User: A tryptophan stands out in the binding site of my target, a hemerythrin domain-containing protein from an unclassified Phycicoccus. How does my minibinder sit against it?

Target: MQADVDPEAVAFAREVGRQHRRLQRLMQEVLRAGDGLWEGAWQQLRAYLAAHEAAERLVMHPMFRARDRDDVSVIDRVAEEEDIARAMTTLEGVPRADGWFRAPMLALCELVTAHSHREEHDELAGFLHRITEDDAVELLEVLLLVERVAGTLVEQWPDHAFAALLDLAEDELDRLLLASRGRGPRTP

Starting binder: MTQAEEVKAKLEKAREELVARGGSPENEQKIKGFNWFAFLIEILEERLGADQSTALEAFEALIEAAK

Predicted complex (target, then binder):
Amino acid sequence: MQADVDPEAVAFAREVGRQHRRLQRLMQEVLRAGDGLWEGAWQQLRAYLAAHEAAERLVMHPMFRARDRDDVSVIDRVAEEEDIARAMTTLEGVPRADGWFRAPMLALCELVTAHSHREEHDELAGFLHRITEDDAVELLEVLLLVERVAGTLVEQWPDHAFAALLDLAEDELDRLLLASRGRGPRTP
Amino acid sequence: MTQAEEVKAKLEKAREELVARGGSPENEQKIKGFNWFAFLIEILEERLGADQSTALEAFEALIEAAK
Repeated sequence: MQADVDPEAVAFAREVGRQHRRLQRLMQEVLRAGDGLWEGAWQQLRAYLAAHEAAERLVMHPMFRARDRDDVSVIDRVAEEEDIARAMTTLEGVPRADGWFRAPMLALCELVTAHSHREEHDELAGFLHRITEDDAVELLEVLLLVERVAGTLVEQWPDHAFAALLDLAEDELDRLLLASRGRGPRTP
Repeated sequence: MTQAEEVKAKLEKAREELVARGGSPENEQKIKGFNWFAFLIEILEERLGADQSTALEAFEALIEAAK
């Protein structure tokens, strides 16, 4: 046992890292995709990023802020996520022909990678000692829905603007969490 | 100058040269794209600093090719 951290908090941190590595793979798939496969790879990346960031915005950042009001690193992470969203919106307007997409896509990759690294090494390390076991269970529950939410976004709204995908992802997370909790034990 | 400042300067020079050539549909599309790139380059500098960046190298190559 880490002296200061519950097993559920370790599982939560591990899932954050797993999702960041999935984002890396999805970004590389967009960069490597030929013309026939690019649109599908792009849709998968946009959906997963929206679902992942929606989960962080919906529960992770508010809970961390509530547990450590003196640590302002969450403000920086939220600002980084806003910049990533603006970068995504910019990319949606960039011409795909003649190599115009690659440089902006690399910029997105660098922004997401640096943000993910700061979350894992700067933010999480500080907050795992401050969240309770119940906090960690709630955080993990939301994160574990990300892949399902991303799948729904791809199936139902594959071409919506990224800002809309974020809103839809939050709505879908809320619906799934409500449904899951309604199926829980009836006692007590 | 930082890497980002150098790339921004090259981008602006290329944009000025396109404007001077006059308005063709092709040149207007390139100018619009360069505006998007300027925004991303500023974000990169703010979040990643002046260190080496693969994206900035790619922007530089794209600007040169679009001349």

Model: The structures and binding outcomes here all come from computation, not measurement. That tryptophan, target Trp100, is surrounded by binder Lys30, Phe34 and Phe37 from helix 2 and Leu62 from helix 3. Further along, binder Arg47 forms a salt bridge with target Asp83, and the turn into helix 3 hydrogen-bonds to target Glu110.

User: Does glutamine in place of Trp36, in the binder's helix 2, push affinity up or down?

Model: Up, by prediction, making this the best design so far. The tryptophan lies against target Thr90, Gly93, Val94 and Pro95, a patch the glutamine only grazes. Binder Phe37 now reaches target Val94, so removing the bulky ring may let its neighbour settle closer.

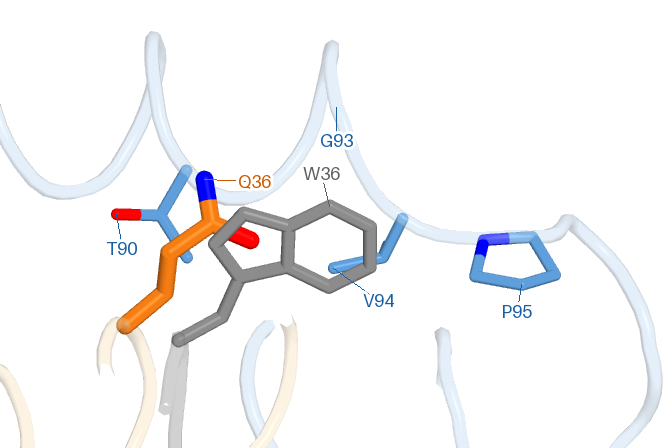
Glutamine (orange) in place of binder Trp36 (gray), beside target Thr90, Gly93, Val94 and Pro95 (blue). The close-ups each come from a single predicted structure, whose polar contacts are dashed; some don't hold up in repeat predictions, and the text doesn't count them.

User: Can you tell me whether tyrosine in place of Phe37, valine in place of Leu40 and leucine in place of Phe59 damage the binder's interface?

Model: Yes, predicted binding suffers badly, so the swaps are dropped. Tyr37 adds a hydrogen bond to target Trp100's backbone, but Val40 loses target Ala87 and Pro104, and Leu59 loses target Pro104 and Ala107. The smaller side chains probably leave this nonpolar surface poorly covered.

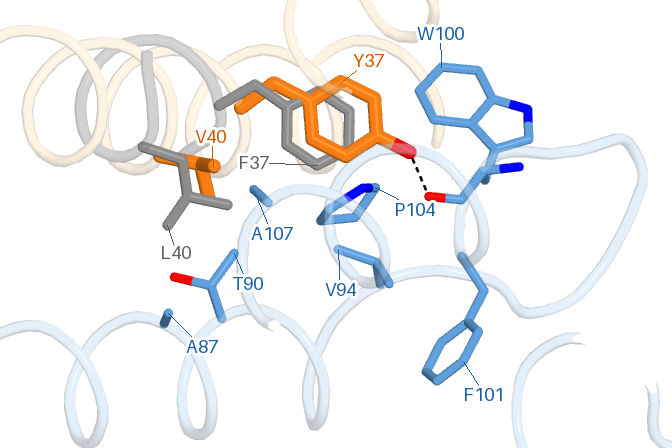
Tyrosine in place of binder Phe37 and valine in place of Leu40, near target Ala87, Thr90, Trp100 and Pro104.

User: Does tryptophan in place of binder Gly33 weaken binding?

Model: No, it is predicted to strengthen it, and the swap stays. This helix 2 glycine hardly reaches target Trp100. Tryptophan rests against target Val94, Pro95 and Trp100 and hydrogen-bonds to the backbone of Gly93, apparently filling an empty space.

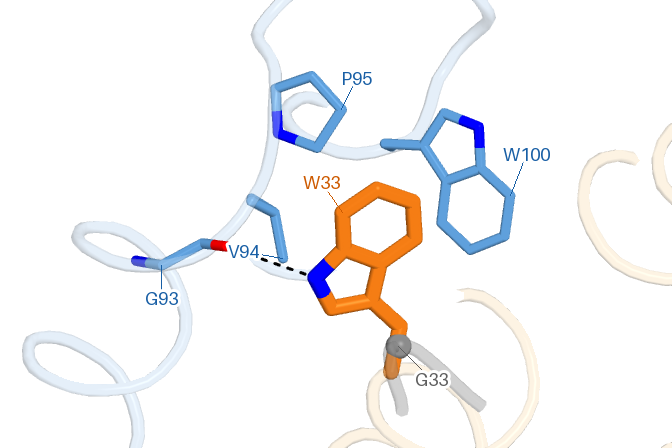
Tryptophan in place of binder Gly33, with target Gly93, Val94, Pro95 and Trp100.

User: If the binder gets phenylalanine in place of Leu48, glutamate in place of Ser53 and methionine in place of Phe59, do we lose affinity?

Model: Yes, modelled affinity falls, and the step is discarded. Phe48 trades target Glu110 for Glu80, Leu111, Ala114 and Arg118. However, Glu53 loses the loop serine's hydrogen bond to target Glu110, and Met59 leaves target Ala103 and Pro104. Those losses may outweigh the new packing.

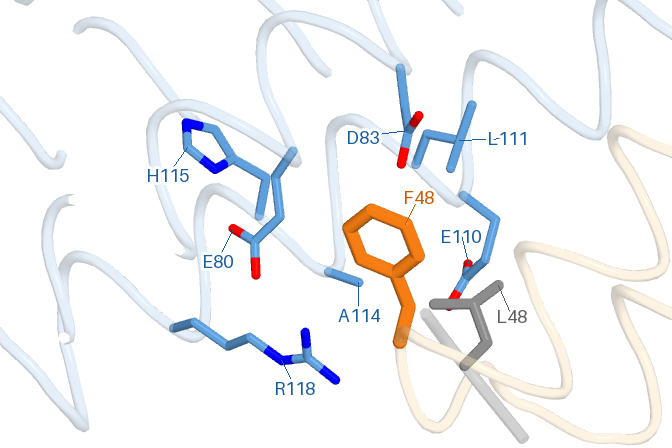
Phenylalanine in place of binder Leu48, near target Glu80, Leu111, Ala114 and Arg118.

User: Which way does isoleucine in place of binder Thr54 move affinity?

Model: Neither way, the prediction suggests, so threonine stays. At the start of helix 3, both residues touch target Leu106 and hydrogen-bond to target Glu110 through their backbone, which may explain the tolerance.

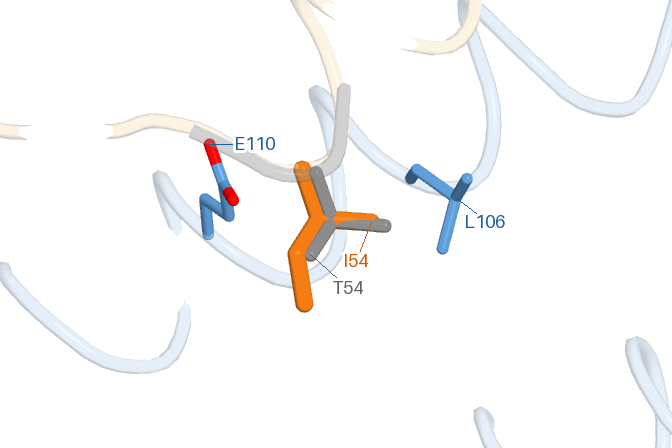
Isoleucine in place of binder Thr54, beside target Leu106 and Glu110.

User: Is the interface harmed by aspartate in place of Asn35, leucine in place of Phe39 and phenylalanine in place of Leu48, all in binder helix 2?

Model: No, binding is expected to benefit, and all three join the best design so far. Position 35 has no lasting target contact either way, and position 39 gives up only a glancing touch on target Arg86. Phe48 keeps target Glu110 and adds Ala114. Its larger ring is a plausible contributor, though no swap is isolated here.

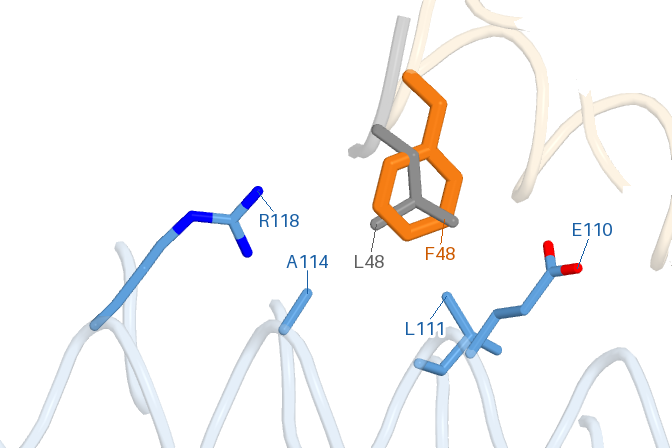
Phenylalanine in place of binder Leu48, with target Glu110, Leu111, Ala114 and Arg118.

User: Do phenylalanine in place of Ile43, isoleucine in place of Leu44 and glutamine in place of Ala55 weaken the binder's hold?

Model: Yes, greatly in the prediction, so none is kept. Phe43 retains the same partners, but Ile44 loses target Leu111, and Gln55 loses target Ala107. Binder Ser53 also loses its hydrogen bond to target Glu110. Glutamine may crowd a spot where alanine fits closely.

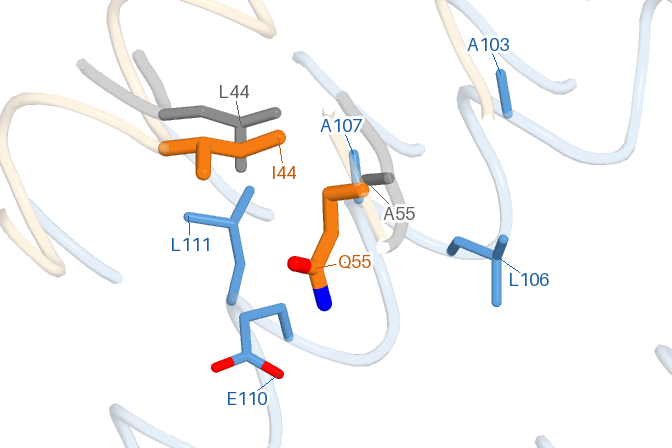
Glutamine in place of binder Ala55 and isoleucine in place of Leu44, near target Leu106, Ala107, Glu110 and Leu111.

User: With glutamine in place of Arg47, asparagine in place of Ser53 and tryptophan in place of Leu62, does the binder lose affinity?

Model: Yes, computed affinity drops, and the step is set aside. Gln47 hydrogen-bonds to target Asp83 and Arg118 but cannot form arginine's salt bridge. Asn53 only brushes target Glu110, where serine makes a hydrogen bond. Trp62 adds a bond to target Asp98's backbone, seemingly too little to compensate.

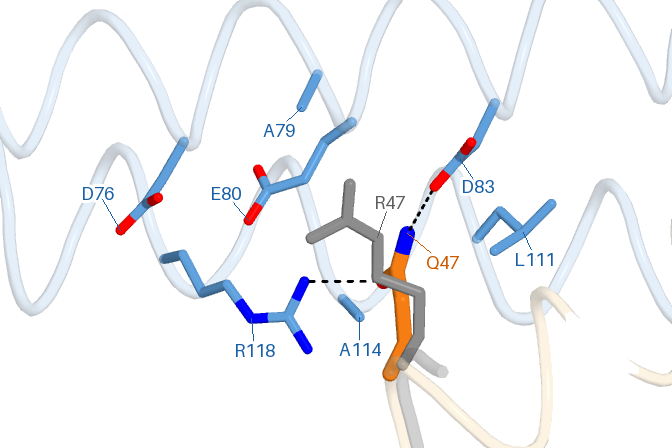
Glutamine in place of binder Arg47, with target Glu80, Asp83, Leu111 and Arg118.

User: Does lysine in place of binder Phe59 send affinity up or down?

Model: Down, as modelled, so phenylalanine remains. Its ring extends from helix 3 onto target Ala103 and Pro104, while lysine finds no stable partner. A charged side chain probably suits this nonpolar patch poorly, even though a salt bridge appears between binder Glu57 and target Arg102.

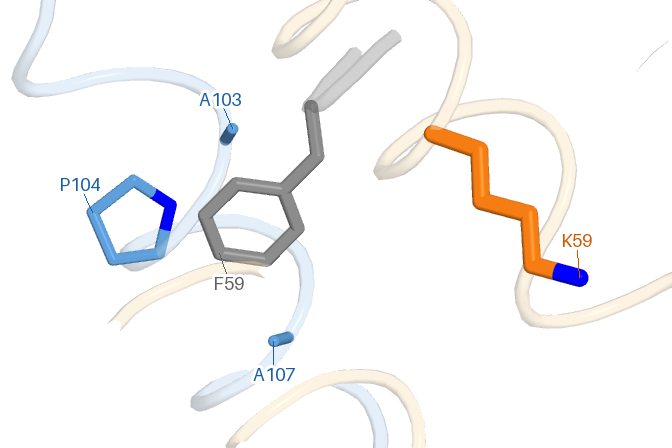
Lysine in place of binder Phe59, near target Ala103, Pro104 and Ala107.

User: Would glutamine in place of binder Ala58 damage the interface?

Model: No, predicted binding holds, but without a clear gain alanine stays. Glutamine keeps target Ala103 and reaches target Leu106, while binder Thr54 lets go of that leucine. The two changes may cancel.

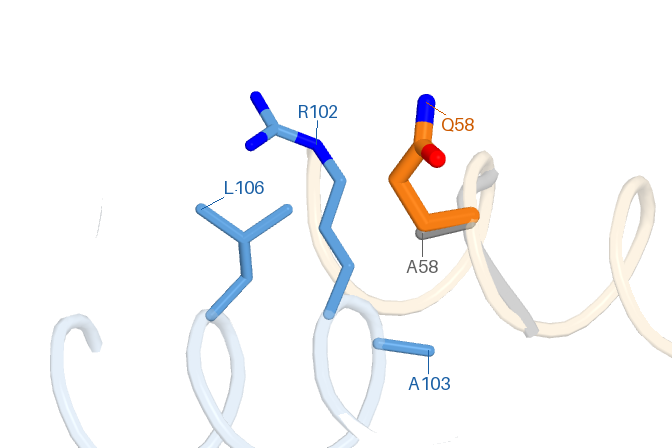
Glutamine in place of binder Ala58, beside target Arg102, Ala103 and Leu106.

User: Is binding weaker with alanine in place of binder Phe59?

Model: Yes, far weaker by prediction, and the swap is rejected. A methyl group does not reach target Ala103 and Pro104 as the ring does. Binder Gln36 also loses target Thr90, and binder Ile43 loses target Leu111, suggesting that the ring helps seat the wider interface.

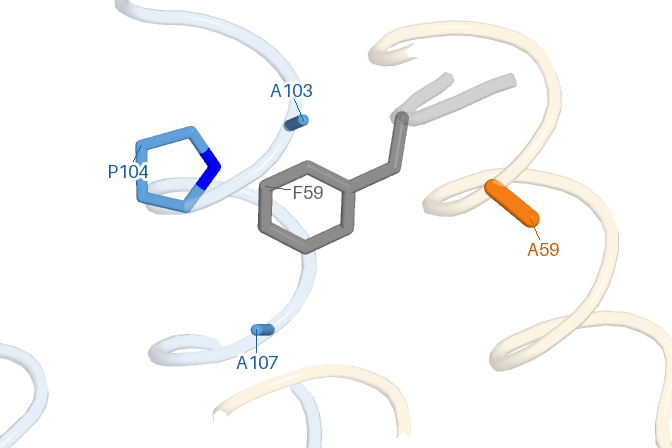
Alanine in place of binder Phe59, with target Ala103, Pro104 and Ala107.

User: If we put leucine in place of Ile43, histidine in place of Ala58 and tyrosine in place of Leu62, does the binder lose affinity?

Model: Yes, expected affinity falls steeply, leaving the best design so far unchanged. Leu43 keeps target Asp83 but loses Arg86 and Leu111. His58 adds target Leu106, while Tyr62 shifts off target Trp100 toward Arg102 and Ala103. Lost nonpolar packing on both helices may be responsible.

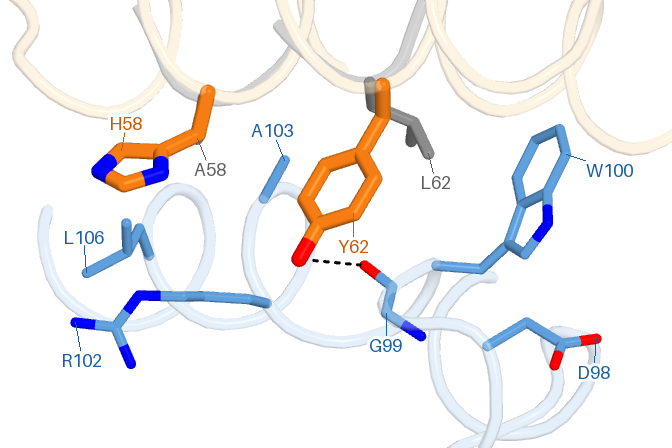
Tyrosine in place of binder Leu62 and histidine in place of Ala58, near target Trp100, Arg102, Ala103 and Leu106.

User: Do threonine in place of Gln36, valine in place of Leu44 and histidine in place of Arg47 raise or lower the binder's affinity?

Model: They lower it sharply in the prediction, so none carries forward. Thr36 lacks glutamine's hydrogen bond to target Thr90, and the shorter Val44 misses target Leu111. His47 offers target Asp83 a hydrogen bond instead of a salt bridge. Any of these could contribute.

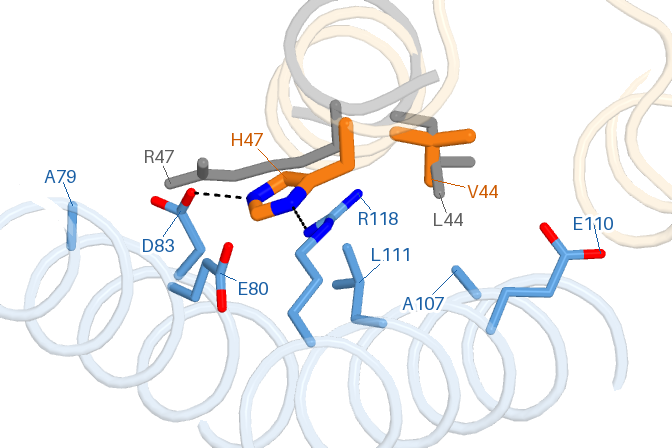
Histidine in place of binder Arg47 and valine in place of Leu44, with target Glu80, Asp83, Ala107 and Leu111.

User: Can you say whether valine in place of Phe34, leucine in place of Ala58 and alanine in place of Leu62 hurt the binder's interface?

Model: Yes, modelled binding suffers heavily, and the step is dropped. Leu58 adds target Leu106 and Val34 still meets target Trp100, but Ala62 only skims that tryptophan, and binder Lys30 loses it. Thinner packing around its ring is a likely cause.

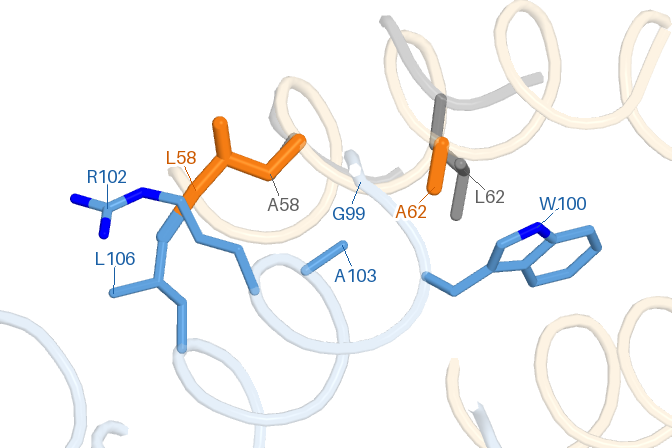
Leucine in place of binder Ala58 and alanine in place of Leu62, near target Gly99, Trp100, Ala103 and Leu106.

User: Do tyrosine in place of Ile43, tyrosine in place of Thr54 and tryptophan in place of Leu62 weaken the binder's grip?

Model: Yes, the predicted loss is large, so these are left out. Tyr43 adds a hydrogen bond to target Arg86 and Trp62 keeps leucine's partners, while Tyr54 loses target Leu106 and binder Ala66 loses target Trp100. These modest changes do not explain so large a fall.

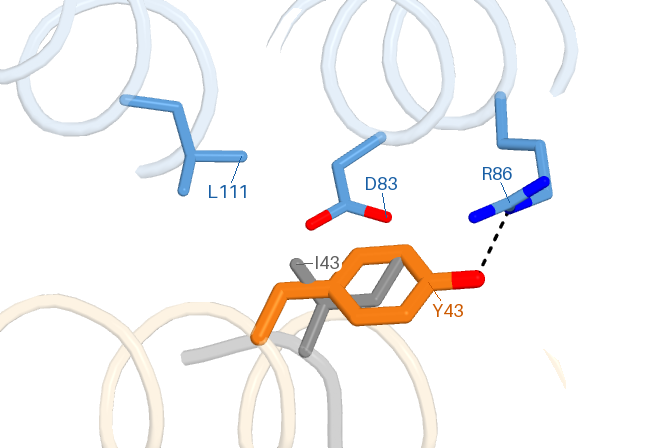
Tyrosine in place of binder Ile43, beside target Asp83, Arg86 and Leu111.

User: Which design comes out best overall?

Model: The binder carrying Trp33, Asp35, Gln36, Leu39 and Phe48. It is predicted to bind far better than the start, with a confidently modelled interface.

Final binder: MTQAEEVKAKLEKAREELVARGGSPENEQKIKWFDQFALLIEILEERFGADQSTALEAFEALIEAAK

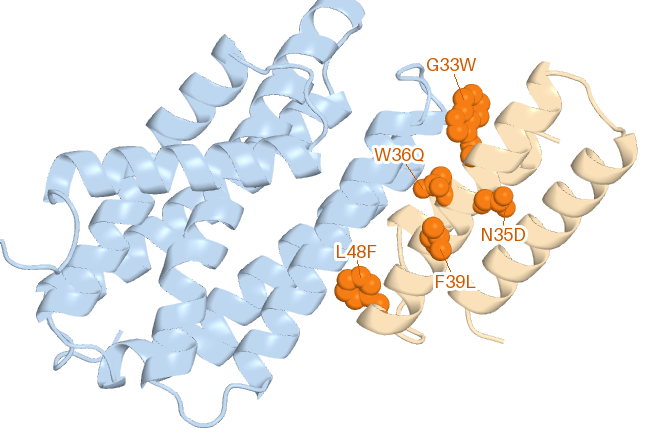
The final complex, with the target pale blue, the binder pale orange and side chains that differ from the start as orange spheres.

User: What does this target want from a binder?

Model: The predictions favor nonpolar cover around target Trp100 and Pro104. The clearest evidence, from single binder swaps, supports tryptophan at 33, phenylalanine at 59 and glutamine over tryptophan at 36.

Grouped swaps suggest, less firmly, keeping the binder's aromatic Phe34, Phe37 and Phe48, its aliphatic Leu40, Ile43, Leu44 and Leu62, and its small Ala55. They also favor binder Arg47 opposite target Asp83, and binder Ser53 and the adjoining backbone bonding to target Glu110. Binder position 54 tolerates isoleucine, and 58 glutamine.

The predictions argue against removing the binder's ring at 59, shrinking its packed leucines or giving up the Arg47 salt bridge. Added hydrogen bonds do not appear to make up for such losses.